# Shaping a minibinder for a hydrophobic patch with acidic edges

The site on this target posed a mixed chemical problem. Aromatic and aliphatic side chains offered surface to bury, but they lay among acidic residues and loop backbone that would need water or a polar partner. The target was a ricin B lectin domain-containing protein from Botryobasidium botryosum FD-172 SS1, possibly a single domain of it, and the binder was a helical minibinder of 69 residues. All structures and binding effects described here came from computation, not from experiment.

Target sequence: MAPLLPGDYRIHRGTRDAALLGHSPGALVAFHQPSLHPNLRNWHIQPQHNGTYTIQNVKTGKFLAYPEKEDRVGGSLWPCQWRIEHGPDPSQYFLMVPGSPFVLDILESRSCVTHLALDFLHDKQGSSQVWTLTPSSD

Starting binder sequence: DRERELFAFYYREIKRDFKELPPFLSPSEKEAVDLTLRFVLRRGTKRFVVIMLRKLYEFLKRKKRRRRR

In silico complex, binder last:
Amino acid sequence: MAPLLPGDYRIHRGTRDAALLGHSPGALVAFHQPSLHPNLRNWHIQPQHNGTYTIQNVKTGKFLAYPEKEDRVGGSLWPCQWRIEHGPDPSQYFLMVPGSPFVLDILESRSCVTHLALDFLHDKQGSSQVWTLTPSSD
Amino acid sequence: DRERELFAFYYREIKRDFKELPPFLSPSEKEAVDLTLRFVLRRGTKRFVVIMLRKLYEFLKRKKRRRRR
Repeated sequence: MAPLLPGDYRIHRGTRDAALLGHSPGALVAFHQPSLHPNLRNWHIQPQHNGTYTIQNVKTGKFLAYPEKEDRVGGSLWPCQWRIEHGPDPSQYFLMVPGSPFVLDILESRSCVTHLALDFLHDKQGSSQVWTLTPSSD
Repeated sequence: DRERELFAFYYREIKRDFKELPPFLSPSEKEAVDLTLRFVLRRGTKRFVVIMLRKLYEFLKRKKRRRRR
């Protein structure tokens, strides 16, 4: 399987994207419609020597990061390693904590903002926990 | 300290529940529990590790509340 090329990507399901909600340290990543600031939903994905990736918000320079104080995924000043594995379809991927069964997923919520969290990979052969990675640079 | 206490509590509860639950878990669920337990021992008591253990603990408690009668 060919590795994911370095570059800028949307991380999305249908028309909704993973997007950083602001510029402050620790700003949360939420699942938003694309009508918001478009560069807050673009992520630079860069391979590392150990086969993991960093995922860095194009607008803010913040890295997609594991939760520290809450269950929610947010932006960090510090790089964070992700394992990116192919899902069942060509453009679909699991975004995983290396060496674990935990994946990036949505936090079930009744609020107007849907947040991202880590959860168990429980649907390994399905598409319920995958993300579409679509190149966003020309 | 607090994170060490939470780690110990969740880890102990998960191990106990995992002895009782395998007939009620899918193969992928069993694998996830096993990988999580091995992963957390290598990583220690960092905050995100405790968060992962809490999620696994809650998952197993939901399986235990399965309707038997």

On the target, Phe102, Leu118, Asp119 and Phe120 lay in strands, with loops contributing Tyr66 to Asp71, Val97 to Pro101, and Leu121. The binder's second helix laid Ala32, Leu35, Thr36 and Phe39 across the target's Val97, Ser100, Pro101, Phe102 and Phe120. Its third helix reached from the target's Tyr66 loop to Phe120, adding a salt bridge to Asp71 and a hydrogen bond to the backbone of Leu118.

Each trial changed the baseline, meaning the best design so far, and was compared with it.

## Trial 1: Thr36Tyr + Phe39Tyr

With Thr36Tyr + Phe39Tyr, the design was predicted to bind far worse. In the binder's second helix, Thr36 had rested on the target's Phe102, and Phe39 on Val97 and Ser100. The variant could not be placed reliably on the target. A bulky ring at 36 or an added hydroxyl at 39 may have crowded the interface, but the pair left the cause open.

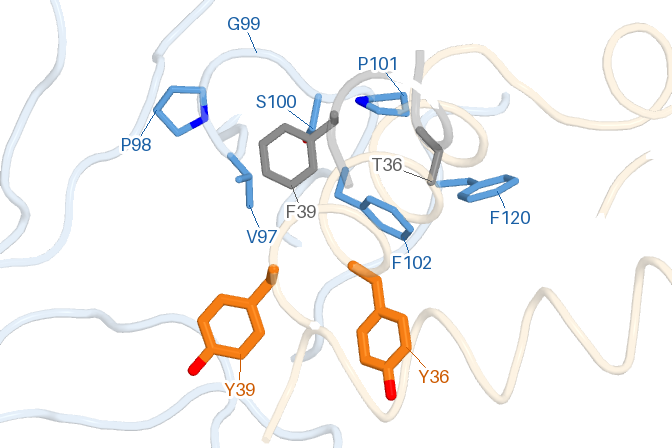
Thr36Tyr + Phe39Tyr laid onto the earlier pose near the target's Val97 to Phe102 and Phe120, with old side chains gray, new ones orange and target residues blue. These views use one predicted model apiece and draw its polar contacts as dashes; the text counts only contacts that most of the models share.

## Trial 2: Phe48Leu

Phe48Leu raised predicted affinity and became the baseline. Leucine at this third-helix position kept the contact that phenylalanine had made with the target's Tyr66. Nearby, the binder's Arg47 gained a salt bridge to the target's Asp71, and Met52 reached Val97. In this setting, the smaller hydrophobic side chain may have let the helix settle differently.

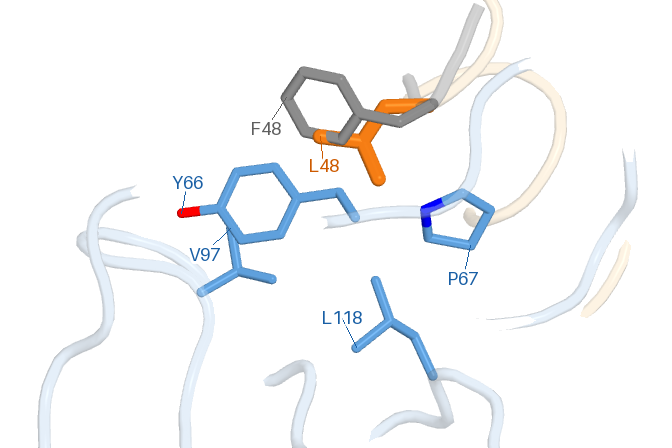
Phe48Leu with the target's Tyr66, Pro67, Val97 and Leu118.

## Trial 3: Arg47Glu

Predicted affinity was far lower with Arg47Glu. Arg47, in the binder's third helix, had lain against the target's Glu68 and paired with Asp71, while the variant had no dependable bound arrangement. Placing a carboxylate beside two others probably turned attraction into repulsion.

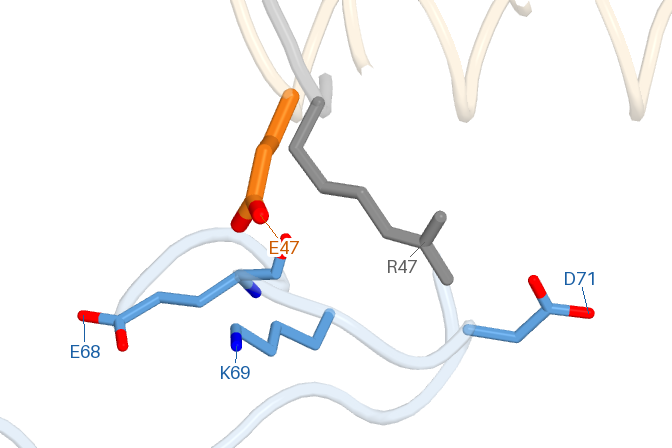
Arg47Glu beside the target's Glu68, Lys69 and Asp71.

## Trial 4: Ser26Arg + Ser28Thr

The Ser26Arg + Ser28Thr variant was predicted to bind far worse. Neither the binder's loop residue Ser26 nor Ser28, in its second helix, had touched the target consistently, yet the modelled binding mode became uncertain. Contacts did not explain this. Serine often caps the start of a helix, so a disturbance within the binder was one possibility.

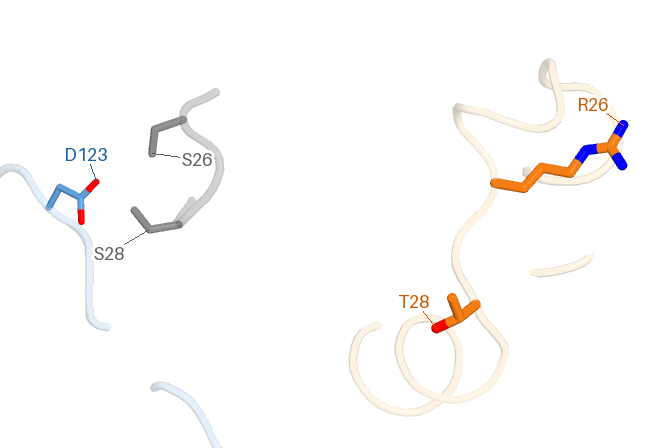
Ser26Arg + Ser28Thr laid onto the earlier pose near the target's Asp123.

## Trial 5: Phe39Leu + Arg47Lys

Phe39Leu + Arg47Lys sharply lowered predicted affinity. The binder's Phe39 had covered the target's Val97, Gly99 and Ser100, and Arg47 had engaged Glu68 and Asp71. No convincing complex emerged with the replacements. Both changes preserved general chemistry, but leucine lacks a broad, flat face and lysine lacks arginine's forked hydrogen-bonding group. Either loss could have mattered.

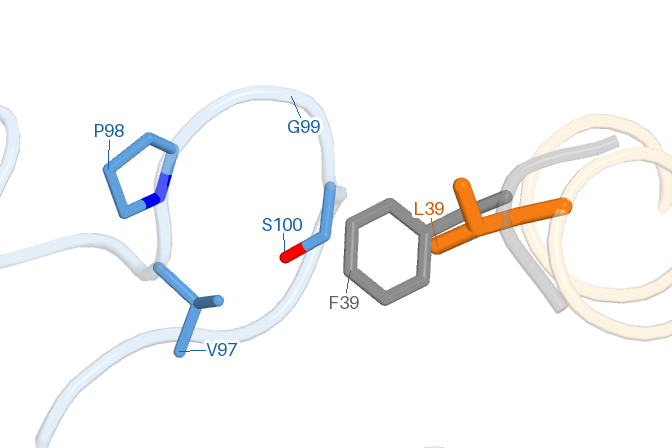
Phe39Leu against the target's Val97, Pro98, Gly99 and Ser100.

## Trial 6: Arg54Asn

The design carrying Arg54Asn was predicted to bind worse. Arg54, on the binder's third helix, had formed a salt bridge with the target's Asp71, whereas asparagine made no lasting contact. It was probably too short to reach the carboxylate, and it had no charge to attract it.

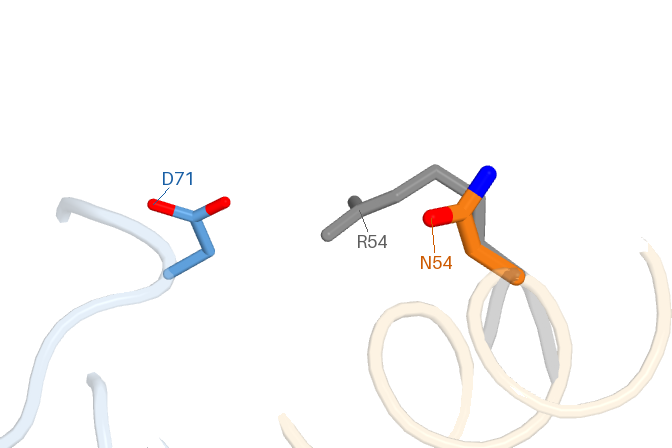
Arg54Asn and the target's Asp71.

## Trial 7: Ser26Ala + Met52Leu

For Ser26Ala + Met52Leu, predicted affinity was far lower. The binder's Ser26 had no regular partner on the target, while Met52, in the third helix, had nestled against Val97 and Phe102. The variant's position on the target was unresolved. Branched leucine may have fitted poorly where slender methionine had lain, although losing the serine hydroxyl could also have contributed.

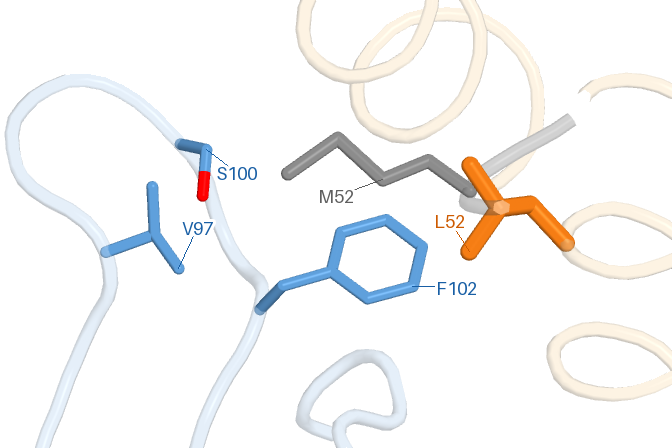
Met52Leu laid onto the earlier pose by the target's Val97, Ser100 and Phe102.

## Trial 8: Met52Leu + Arg54Lys

Combining Met52Leu + Arg54Lys gave a design predicted to bind far worse. The changes affected the binder's hydrophobic contact with the target's Val97 and Phe102 and its salt bridge to Asp71, and no trustworthy pose resulted. Met52Leu was shared with the previous trial, which cast suspicion on it, but the effect of lysine at 54 could not be separated.

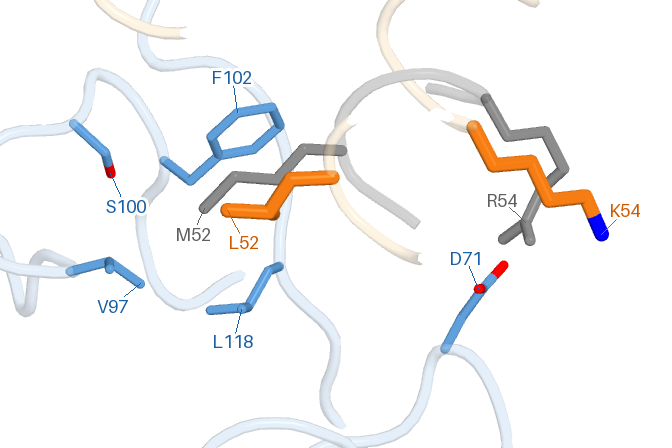
Met52Leu + Arg54Lys with the target's Asp71, Val97, Ser100, Phe102 and Leu118.

## Trial 9: Phe39Asn

Predicted affinity fell with Phe39Asn. Asparagine in the binder's second helix still touched the target's Ser100 and formed a hydrogen bond to the Gly99 backbone, but it lost the ring's contact with Val97. The binder's Lys55 also picked up a contact with the target's Asp119. These gains apparently did not repay the loss of hydrophobic cover.

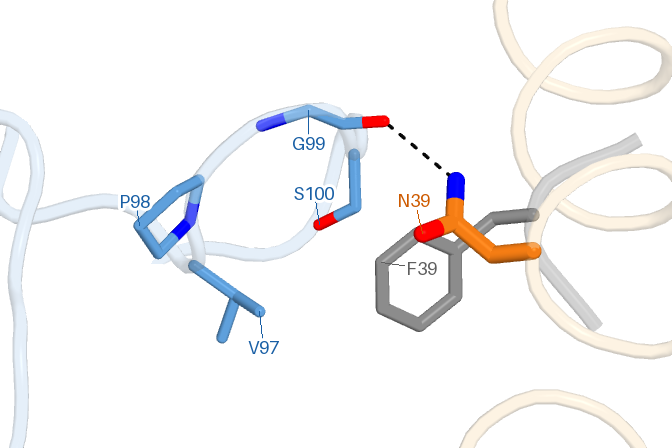
Phe39Asn along the target's Val97 to Ser100 loop.

## Trial 10: Ala32Arg + Arg43Tyr

Ala32Arg + Arg43Tyr was predicted to bind better, and both second-helix changes entered the baseline. The binder's Ala32 had touched the target's Pro101 and Phe120. Arginine kept these contacts, extended to Leu121, hydrogen-bonded to that residue's backbone and formed a salt bridge with Asp123. Its long aliphatic stem and charged tip seemed suited to the boundary between hydrophobic and acidic surface.

At binder position 43, arginine had made no persistent contact and tyrosine only grazed the target's Tyr66. The binder's Leu35 also gained contact with the target's Ser100. Arg32 made the more visible contribution, but neither change was tested alone.

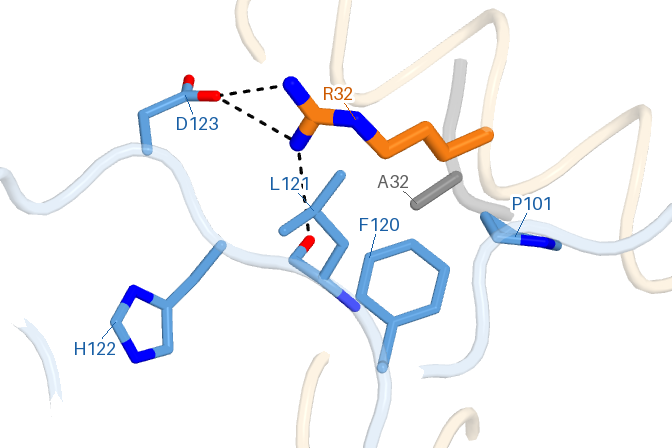
Ala32Arg with the target's Pro101 and Phe120 to Asp123.

## Trial 11: Arg54Asn

On the updated baseline, Arg54Asn was predicted to bind far worse. The binder again lost its salt bridge from position 54 to the target's Asp71, and asparagine found no substitute. The penalty was larger than in trial 6, a difference this contact alone did not explain.

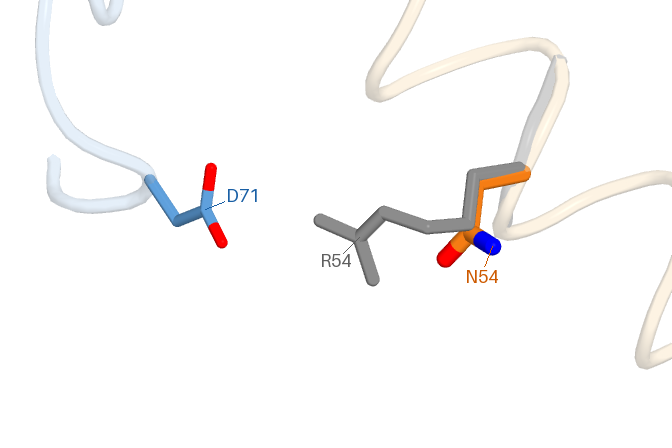
Arg54Asn near the target's Asp71.

## Trial 12: Arg47Glu

Repeating Arg47Glu again left predicted affinity far lower. The binder's arginine had still been in contact with the target's Glu68 and Asp71, and with glutamate the complex could not be modelled with confidence. Seeing this on two baselines strengthened the inference that the acidic loop disfavored a negative neighbor.

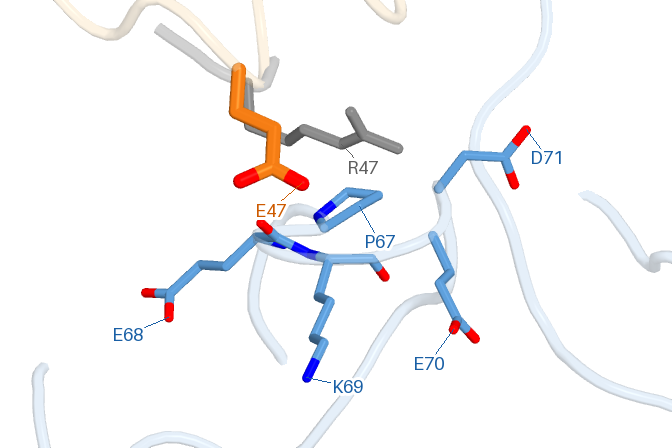
Arg47Glu facing the target's Pro67 to Asp71 loop.

## Trial 13: Ser26Tyr

Ser26Tyr brought a steep drop in predicted affinity. In this baseline, the binder's loop serine had donated a hydrogen bond to the target's Asp123, but the tyrosine variant had no well-defined placement. Tyrosine holds its hydroxyl much farther from the backbone. Since the variants with arginine or alanine here also fared badly, albeit with other changes, a small polar side chain may have been needed to shape the loop.

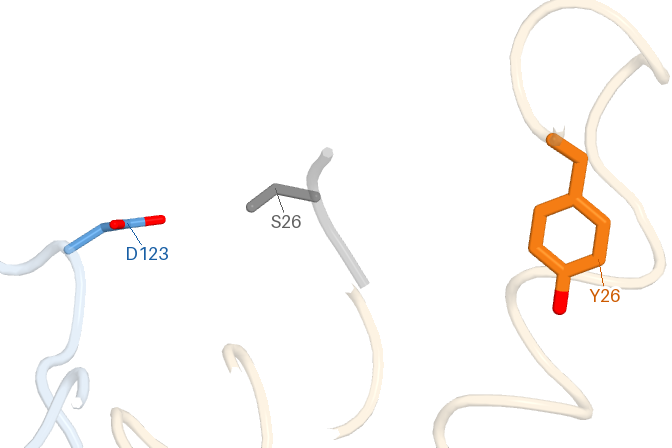
Ser26Tyr laid onto the earlier pose beside the target's Asp123.

## Trial 14: Met52Leu

With Met52Leu alone, the binder was predicted to bind far worse. Methionine had lain against the target's Val97 and Phe102, and leucine once more yielded no reliable complex. This isolated a change that could also account for trials 7 and 8. Hydrophobicity was seemingly not enough, and the site probably needed methionine's unbranched, flexible shape.

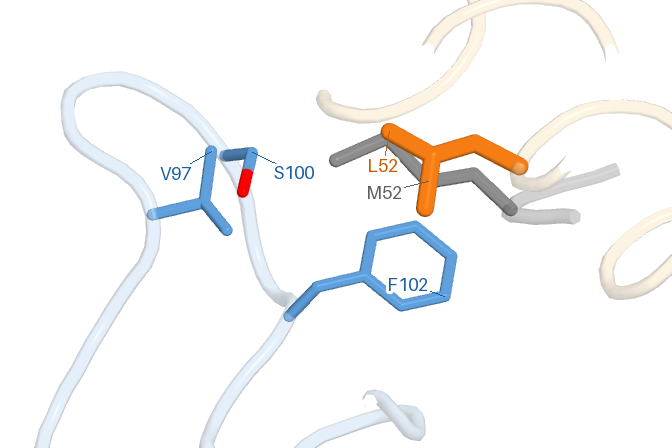
Met52Leu against the target's Val97, Ser100 and Phe102.

## Trial 15: Pro22Glu + Thr45Asn

Predicted affinity was lower after Pro22Glu + Thr45Asn. Neither binder position, 22 in the first helix or 45 in the loop before the third, held a stable target contact before or after. Elsewhere, the binder's Arg32 lost its contacts with the target's Pro101 and Leu121, including the backbone hydrogen bond, while Lys55 gained contact with Phe120. This suggested an indirect shift in how the helices sat, attributable to either change.

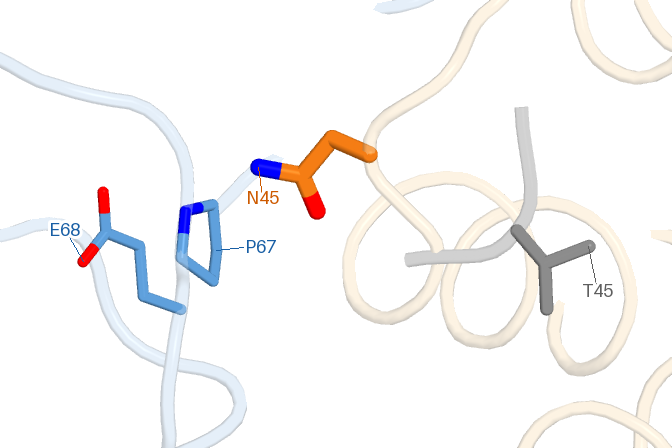
Thr45Asn near the target's Pro67 and Glu68, with the old binder laid onto the new pose.

## Trial 16: Glu5Arg + Leu48Phe

The Glu5Arg + Leu48Phe design was predicted to bind better and became the baseline. Position 5, in the binder's first helix, stayed clear of the target. At binder position 48, leucine had touched only the target's Tyr66, whereas the restored phenylalanine also reached Pro67, Val97, Phe102 and Leu118.

Hydrophobic packing spread further, with the binder's Thr36 meeting the target's Phe120, Phe39 meeting Phe102, and Met52 meeting Leu118. Meanwhile the binder's Arg32 gave up Pro101 and Leu121, including the hydrogen bond.

Leucine had been favored in trial 2, when phenylalanine touched only Tyr66, so the ring's value probably depended on the surrounding changes and the pose. Arg5 may also have helped by adding positive charge opposite an acidic site, and the two effects were not separated.

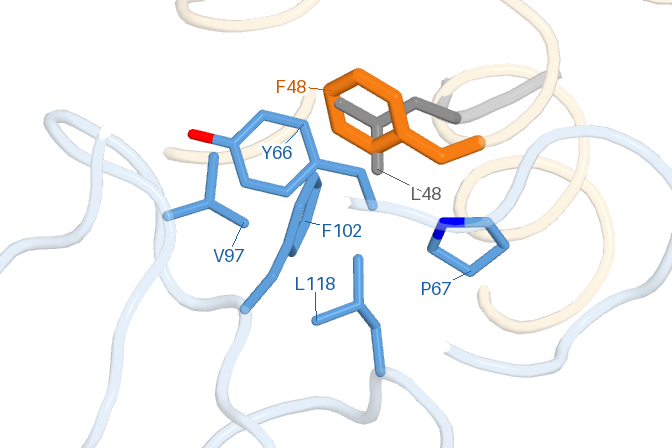
Leu48Phe among the target's Tyr66, Pro67, Val97, Phe102 and Leu118.

## Trial 17: Ser28Glu + Leu35Met

Ser28Glu + Leu35Met, both in the binder's second helix, reduced predicted affinity. Ser28 had made no sustained contact, but glutamate put a negative charge close to the target's Asp123. Methionine at binder position 35 kept leucine's contact with the target's Pro101 and added Ser100. However, the binder's Phe39 lost contact with the target's Gly99, Phe48 lost Val97, and Lys55 lost its hydrogen bond to the Leu118 backbone. Charge repulsion, altered packing or both may have been responsible.

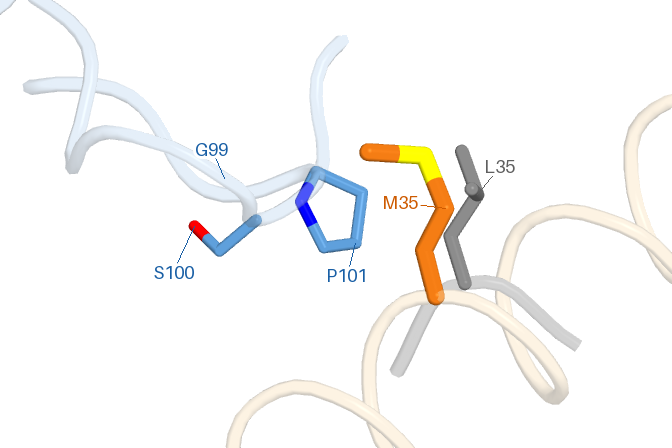
Leu35Met beside the target's Gly99, Ser100 and Pro101.

## The resulting design

The best design overall came from trial 16. It differed from the start by Glu5Arg + Ala32Arg + Arg43Tyr, with position 48 back at phenylalanine. It was predicted to bind far better than the starting binder, and its interface was modelled with confidence.

Final binder sequence: DRERRLFAFYYREIKRDFKELPPFLSPSEKERVDLTLRFVLRYGTKRFVVIMLRKLYEFLKRKKRRRRR

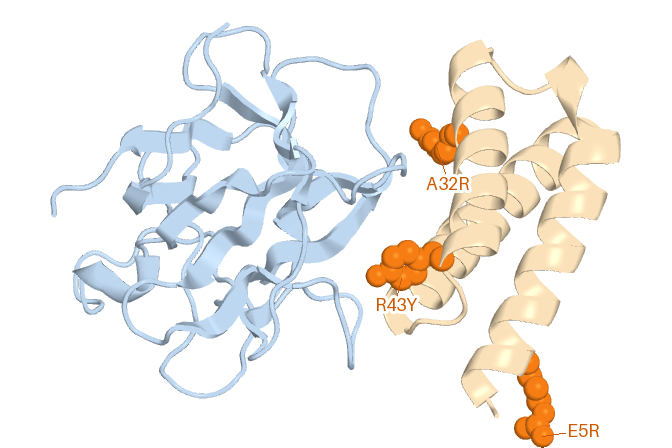
The whole final complex, with the target pale blue, the binder pale orange and side chains that differ from the start shown as orange spheres.

## What this target wants from a binder

The predictions favored a hydrophobic center carried by two binder helices. Phe39 covered the target's Val97, Gly99, Ser100 and Phe102, while flexible Met52 lay on Phe102 and Leu118 to Phe120. Position 48 suited a hydrophobic residue near the target's Tyr66, with phenylalanine favored in the setting where it reached the central patch. The binder's Leu35, Thr36, Ile51 and Leu56 filled out the surface, and Lys55 hydrogen-bonded to the target's Leu118 backbone.

At the edges, the predictions favored long, positive side chains: arginine at binder positions 47 and 54 toward the target's Glu68 to Asp71 loop, and probably at 32 by Phe120. Their exact pairings were less certain. In the final model, Arg47 lay on the target's Glu68 and hydrogen-bonded to the Lys69 backbone, Arg32 rested on Phe120, and none of the three showed a steady salt bridge.

The predictions argued against glutamate at binder position 47, asparagine at 39 or 54, leucine at 52, and tyrosine in place of the small, polar Ser26. Paired changes also suggested caution with an acid at 28, near the target's Asp123, and with tyrosines at 36 and 39.